A minibinder against a DUF1653 domain-containing protein from Robinsoniella

The binder covered a surface of the Robinsoniella DUF1653 domain-containing protein formed by a helical stretch and neighbouring strands, where lysines and arginines lay among tyrosines and other side chains. The structures and outcomes described here were all computed, and none was measured.

Target sequence: MRGLLSREIEQYGFICHCTEKDEMYYLTTGKTTTLYIIGSAEPHDEYEDEEEFYYTFFKEKRWQENAEIETYADHLDLLQMAERVHKYMANRARYVTTLKNMELRKQQKERMRYDK

Starting binder, 90 residues: QSSLEAALEFFKLLFEIAVTKLARFGVQDPSFIEVVKNASAEELKSEFKEIKKLFKSLDLSPSQKEEAQDLIMGVDDMQTIFDDLLEDEQ

Modelled complex:
């Protein structure tokens, strides 16, 4: 099921569990690590019969019997949260590319060891 | 092995960047330089916890807080990759 934030972040592979009032998105980034975005409708201050969604973005790392949570952003509206997630994913892509380049260097070194 | 070595090397690079940002924000601690030179993965993880505490304790401008948060997110992502590589090696 798609929520309001889905259109902005679906390109990243988040799984969505959303209703009219509550939105949850998650992305497993490792064996023990999951990104979460949770959002819920809140009454608008000025127009009480209107609702606006506010979101929290955090990472959960679980190991054995423990869990650790790192909150990246709290109580952001739809556009603010979309921007925050885009910034995170851009930063992640930069780091992943750097690691791949370092791995390619190691592969080139290994290939030279096997050349005849 | 080669992936684990590359990840550790990148993790050390992120630590150097973090120390540089701390210096720009007015925190200079030469012991961090020694950590980069000799650190194991576990030592780097411990020192990043201290760096997070330092960033939180500083009276940073909004833009400086954003820079610190962006770095912390990147460190957390690399730590996740590193931990997964270690588990796969066992």
């Amino acid at each position: 099921m798609r929520g309001l934030l889905s259109r902005e972040i679906e390109q990243y592979g988040f799984i969505c569990h959303c209703t009219e009032k509550d939105e949850m998105y998650y992305l497993t980034t490792g064996k023990t690590t999951t990104l979460y975005i949770i959002g819920s409708a809140e009454p608008h201050d000025e127009y009480e019969d209107e609702e606006e969604f506010y979101y929290t973005f955090f990472k959960e790392k679980r190991w054995q019997e423990n869990a650790e949570i790192e909150t990246y952003a709290d109580h952001l509206d739809l556009l603010q949260m979309a921007e925050r997630v885009h910034k995170y994913m851009a930063n992640r892509a930069r780091y992943v590319t750097t690691l791949k380049n370092m791995e390619l260097r190691k592969q080139q070194k290994e290939r030279m060891r096997y050349d005849k | 092995q080669s992936s684990l070595e590359a990840a550790l090397e990148f993790f050390k690079l992120l630590f150097e960047i973090a120390v540089t940002k701390l210096a720009r924000f007015g925190v200079q601690d030469p012991s961090f330089i020694e950590v980069v030179k000799n650190a194991s993965a576990e030592e780097l993880k411990s020192e990043f916890k201290e760096i997070k505490k330092l960033f939180k304790s500083l009276d940073l401008s909004p833009s400086q807080k954003e820079e610190a948060q962006d770095l912390i997110m990147g460190v957390d992502d690399m730590q996740t990759i590193f931990d997964d590589l270690l588990e796969d090696e066992q």

At the start, helix 4 of the binder ran across target K87, Y88 and R92 and reached the strand residues K59 and K61. Helix 1 lay against target Y95, T98, M102 and E103, and K52 in helix 3 paired with target E70. Each trial edited the running best, which was initially this starting binder.

Trial 1 was D70Q/G74I. With these edits in place, predicted binding fell sharply. In helix 4, binder D70 had formed salt bridges with target R84 and K87, while G74 had only grazed target Y95. The variant could not be placed reliably on the target. Glutamine removed a negative charge and isoleucine added bulk where there had been no side chain, so either could have been responsible.

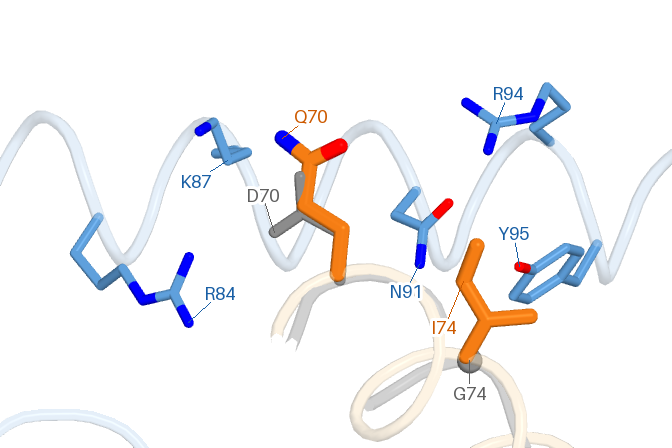
D70Q/G74I is laid onto the earlier pose near target R84, K87 and Y95, with old side chains gray, new ones orange and target residues blue. These views use one predicted model apiece and draw its polar contacts as dashes; the text counts only contacts that most of the models share.

In trial 2, binding affinity following M78E was predicted to be far lower. Binder M78, in helix 4, had rested against target Y95, and the variant had no dependable binding position. Methionine suits an aromatic ring, whereas glutamate would probably have had to shed water there without a charged partner to compensate.

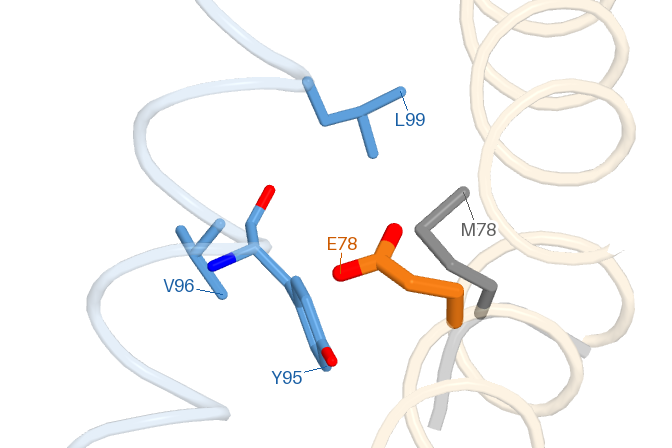
M78E is shown with target Y95, V96 and L99.

Trial 3 put D84Q into helix 4, and the target was expected to find this binder a much looser partner. Binder D84 had lain against target K31, in a loop, and hydrogen-bonded to its backbone. No trustworthy complex emerged after the edit. Glutamine can still form hydrogen bonds, so its extra length or missing charge may have been the difficulty.

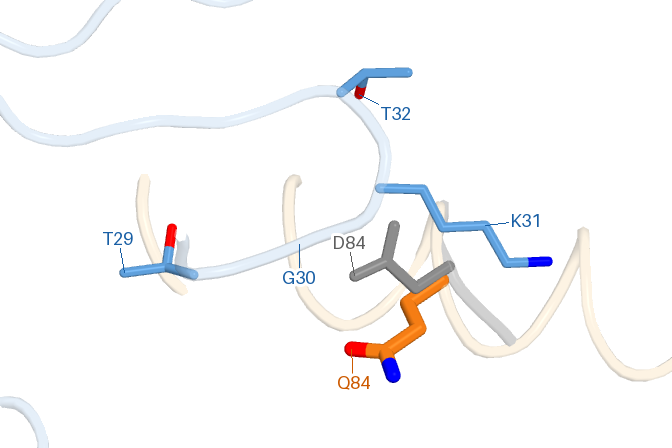
D84Q is laid onto the earlier pose beside target T29, G30, K31 and T32.

For L14A, in trial 4, computed binding went down steeply. Binder L14, in helix 1, had touched target Y95, as had binder F10 and M78. With alanine there, the binder's placement became uncertain. The shorter side chain probably left a gap in this hydrophobic cluster, and it may also have weakened the binder's own fold.

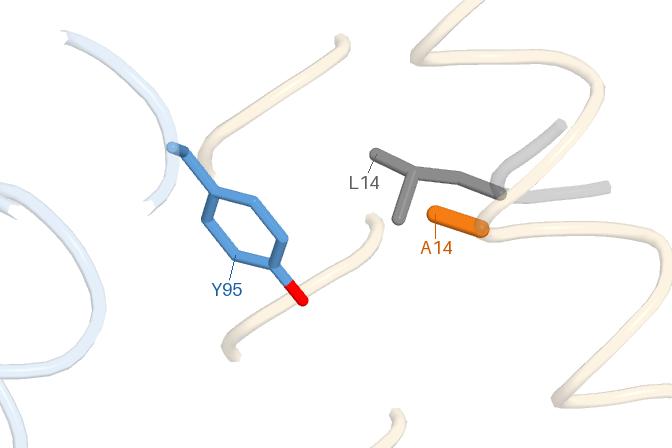
L14A is shown beside target Y95.

Trial 5 was D70W/D77L. With this pair in place, modelled binding dropped a long way. Binder D70 had paired with target R84 and K87, and binder D77 had made a hydrogen bond to target Y88 and a salt bridge to R92. Both helix 4 acids became hydrophobic at once and no reliable arrangement was found, so their effects could not be separated.

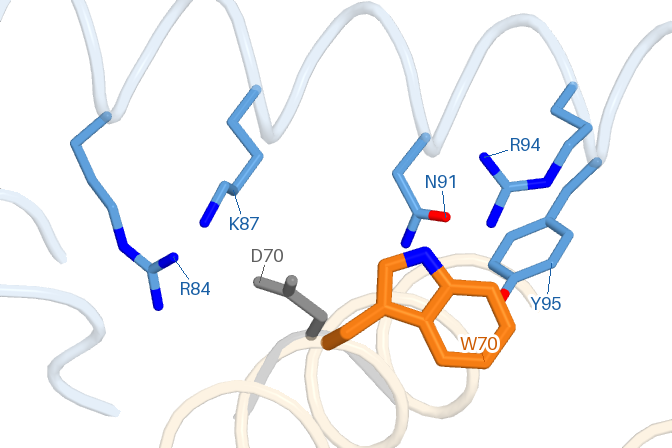
D70W is laid onto the earlier pose near target R84, K87 and N91.

In trial 6, predicted affinity following E66Q/Q69K turned out much lower. In helix 4, binder E66 had formed a salt bridge with target K87, and Q69 had brushed target R84. The variant's position on the target was unresolved. Together the edits made the binder more positive beside a basic patch, which plausibly discouraged association, but neither was tried alone.

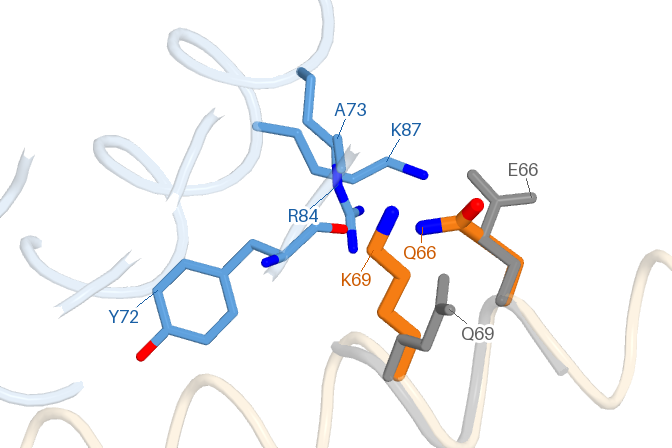
E66Q/Q69K is laid onto the earlier pose near target Y72, R84 and K87.

Trial 7 introduced D70V, and the binder was predicted to be a far looser partner. No convincing complex remained once valine replaced the aspartate that had bridged target R84 and K87. This edit isolated binder position 70, and it suggested that losing the aspartate could also have been enough to account for trials 1 and 5. Valine offers nothing to basic side chains and is itself a modest helix former.

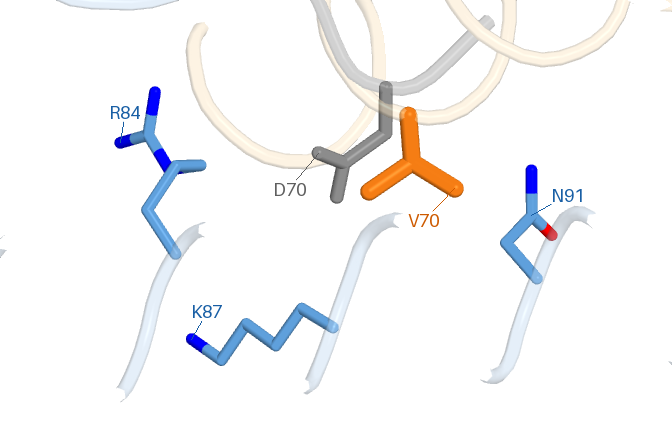
D70V is shown with target R84, K87 and N91.

For D77I, in trial 8, predicted binding went up greatly. Binder D77 had made polar contacts with target Y88 and R92, whereas I77 nestled against both and reached Y95 as well. Tyrosine rings and the hydrocarbon stem of arginine can form a largely nonpolar surface, which probably suited isoleucine better than a charged group. Among other shifts, binder A7 met target L99, while the binder lost its E66 salt bridge to target K87 and its D84 hydrogen bond to target K31, so those links were apparently dispensable here. D77I was carried forward in the new running best.

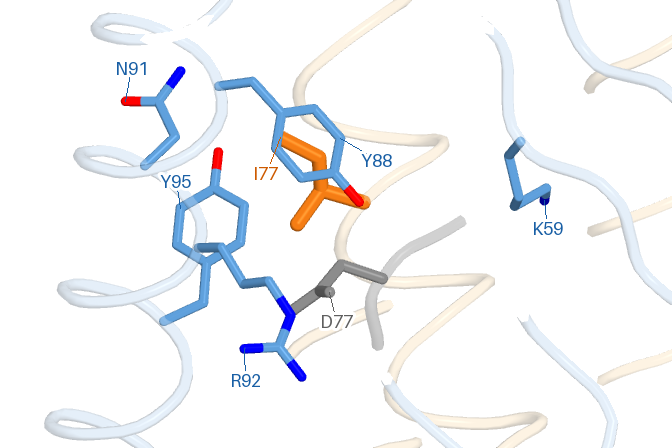
D77I is shown among target Y88, N91, R92 and Y95.

Trial 9 was Q1M/Q69M. With both methionines in place, computed binding fell heavily. At the binder's N terminus, Q1 had made no lasting contact, and M1 reached target K106. Binder position 69 exchanged a faint touch on target R84 for one on Y72. Some packing was gained elsewhere, but binder M78 and I81 lost theirs against target Y95, as did binder T80 against target K59. Those losses may have outweighed the gains, though which edit caused them was unclear.

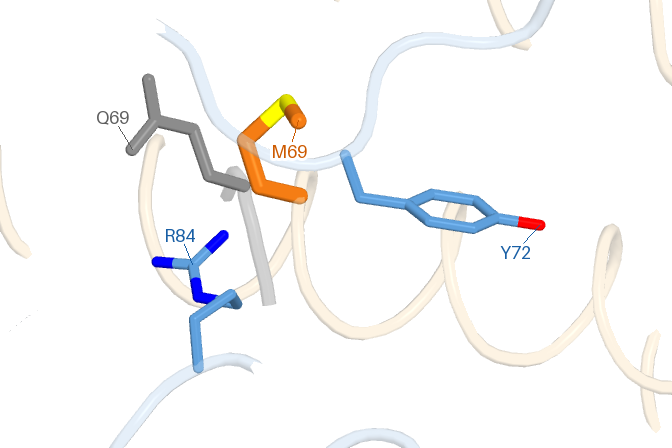
Q69M is shown with target Y72 and R84.

In trial 10, affinity following D70G/D83Y was modelled as far lower. Binder D70 had paired with target R84 and K87, and binder D83 had leaned on target K61. The variant could not be positioned with any certainty. This fitted the earlier replacements of D70, although glycine's tendency to loosen a helix and the bulk of tyrosine could also have contributed.

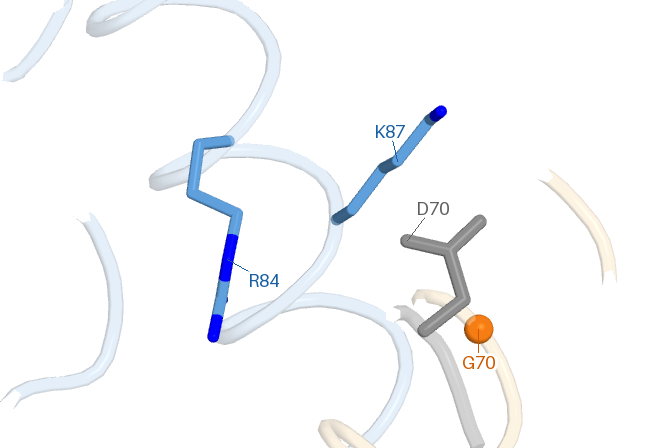
D70G is shown with target R84 and K87.

Trial 11 built in L14F/M73L, and the target was expected to find the result a looser partner. Binder F14 kept the contact that leucine had made with target Y95. In helix 4, binder M73 had spread across target Y72, R84, K87 and Y88, but L73 reached only the tyrosines, and binder D70 lost its salt bridge to target R84. The longer, flexible methionine may have fitted better, though a cost from the phenylalanine could not be excluded.

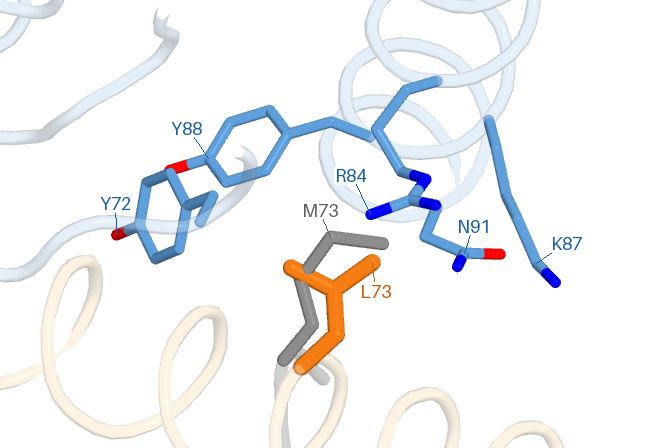
M73L is shown among target Y72, R84, K87 and Y88.

For Q79E, in trial 12, predicted binding went down. Binder Q79, in helix 4, had skimmed target K59, and E79 formed a salt bridge with target K61. Binder E9 also paired with target K106. However, packing was lost between binder F10, M73 and D76 and target L99, K87 and E70, respectively. Exposed salt bridges often contribute little because water competes for both charges, and these may not have repaid the disturbed fit.

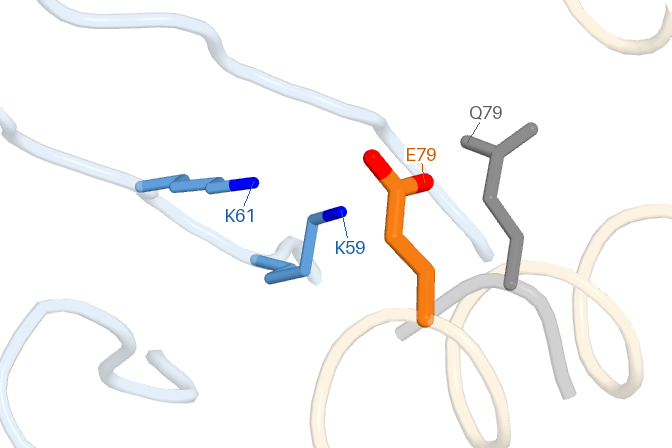
Q79E is shown with target K59 and K61.

Trial 13 was G74N. With it in place, predicted binding rose. Binder G74 had scarcely reached target Y95, whereas N74 lay against that ring and hydrogen-bonded to target N91, with no contacts changing elsewhere. Asparagine seemed to fill unused space beside helix 4 while offering an amide to match the target's own. G74N joined D77I in the running best.

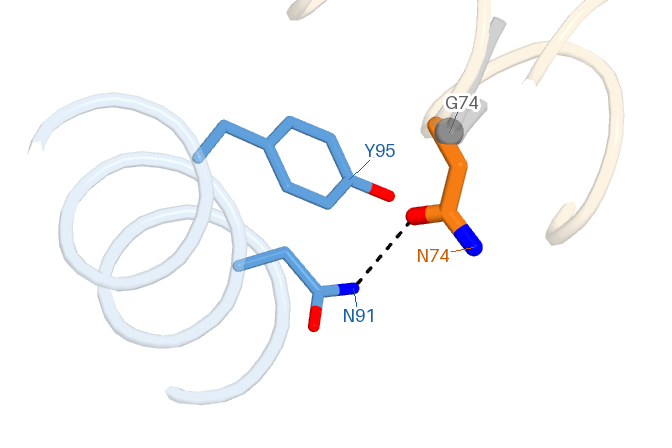
G74N is shown with target N91 and Y95.

In trial 14, computed affinity following E87L turned out about the same. Late in helix 4, binder E87 had hydrogen-bonded to target K31 and T32 and paired with K61. L87 instead settled against target W63. Meanwhile, binder D83 took up a salt bridge to target K61, and binder E66 replaced D70 as the partner of target R84. The hydrophobic contact and substitute pairings may have balanced the losses. The edit was not kept.

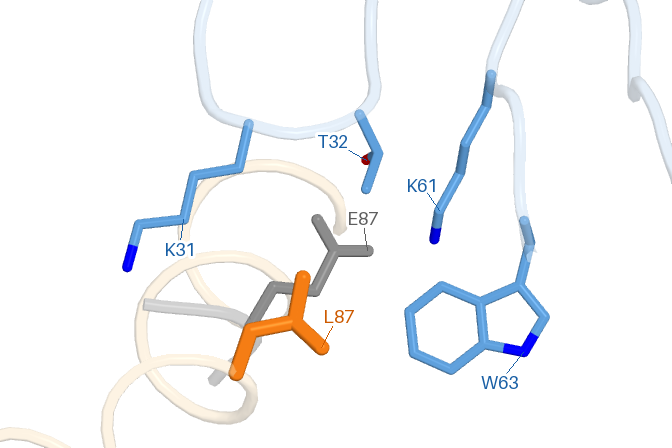
E87L is shown with target K31, T32, K61 and W63.

Trial 15 introduced I81A, giving what was predicted to be a much looser partner. Binder I81, in helix 4, had made only light contact with target R92, Y95, V96 and L99, and alanine no longer reached Y95. Helix 4 gained some contacts elsewhere, but in helix 1, binder S3, A7 and L14 lost theirs with target E103, L99 and Y95, respectively. The direct contacts hardly explained so large a fall. Isoleucine may have filled space that helped seat both helices.

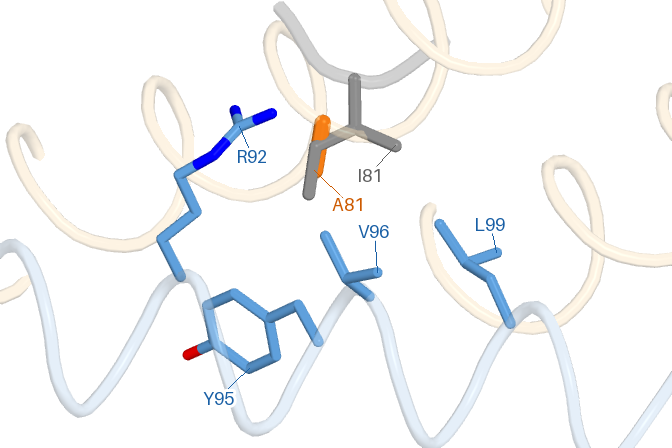
I81A is shown with target R92, Y95, V96 and L99.

For A6N/D83E, in trial 16, modelled binding went up. In helix 1, binder A6 had touched target M102. N6 kept that contact, lay against K106 and hydrogen-bonded to target E103 and K106, while binder S3 gave up its bond to E103. Binder E83 rested on target K61 as aspartate had, and neighbouring D84 gained a salt bridge to that lysine. An amide can donate to glutamate and accept from lysine, which made N6 a plausible contributor, but neither edit was isolated. Both entered the running best.

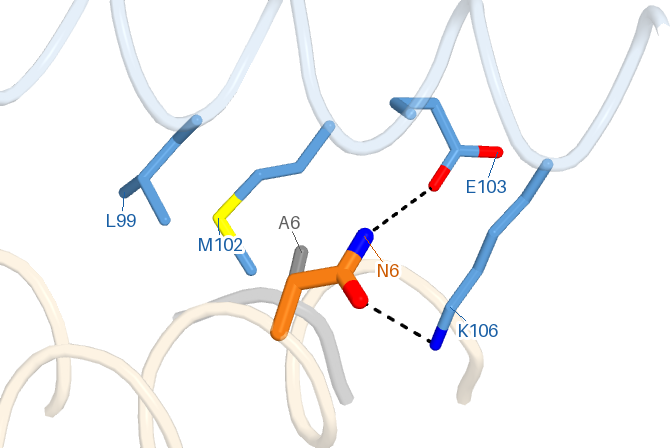
A6N is shown with target M102, E103 and K106.

Trial 17 was L85A. With it in place, predicted binding stayed roughly level. Binder L85, in helix 4, had only just reached target L99, and alanine made no consistent contact. That marginal touch apparently mattered little, and the running best was left unchanged.

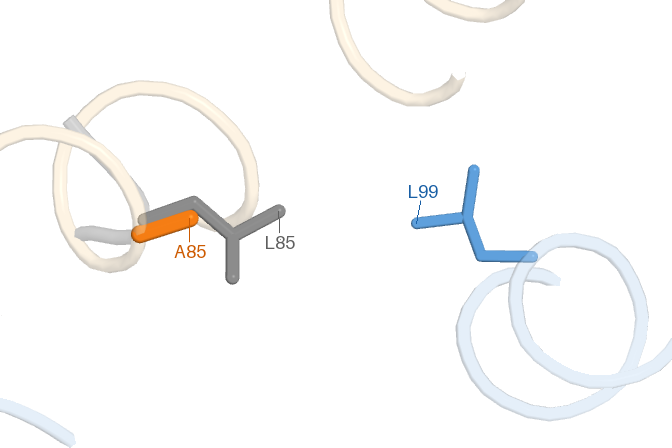
L85A is shown beside target L99.

The best design overall came from trial 16 and carried A6N/G74N/D77I/D83E. It was predicted to bind far better than the starting binder, and its interface was modelled with confidence.

Final binder sequence: QSSLENALEFFKLLFEIAVTKLARFGVQDPSFIEVVKNASAEELKSEFKEIKKLFKSLDLSPSQKEEAQDLIMNVDIMQTIFEDLLEDEQ

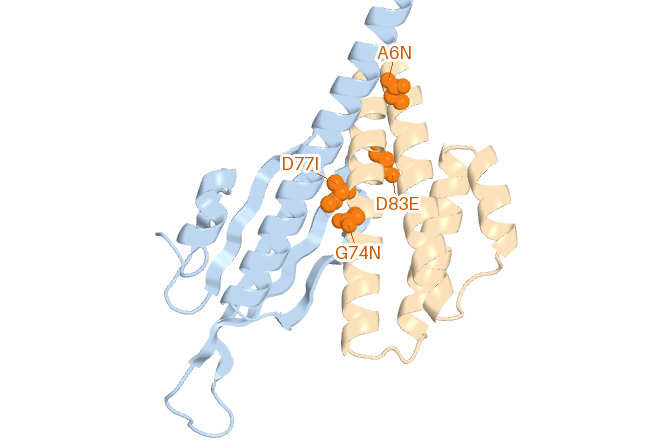
The final complex is shown with the target pale blue, the binder pale orange and the side chains of A6N/G74N/D77I/D83E as orange spheres.

Taken together, the predictions favored a hydrophobic centre around target Y88, Y95 and L99, supplied by binder F10, L14, M73, I77, M78 and I81. They favored isoleucine over aspartate at binder position 77, even at the price of a salt bridge. Around that centre, they favored aspartate at binder position 70 facing target R84 and K87, and asparagine at 74 facing target N91. Binder N6, beside target E103 and K106, was favored jointly with E83, and D84 was preferred to glutamine near target T33 and K61.

The changes to avoid, by the same predictions, were replacing binder D70, putting an acid at 77 or 78, shrinking L14 or I81 to alanine, and making positions 66 and 69 jointly more positive. Adding a salt bridge through Q79E was also disfavored, whereas binder positions 85 and 87 tolerated the edits tried there.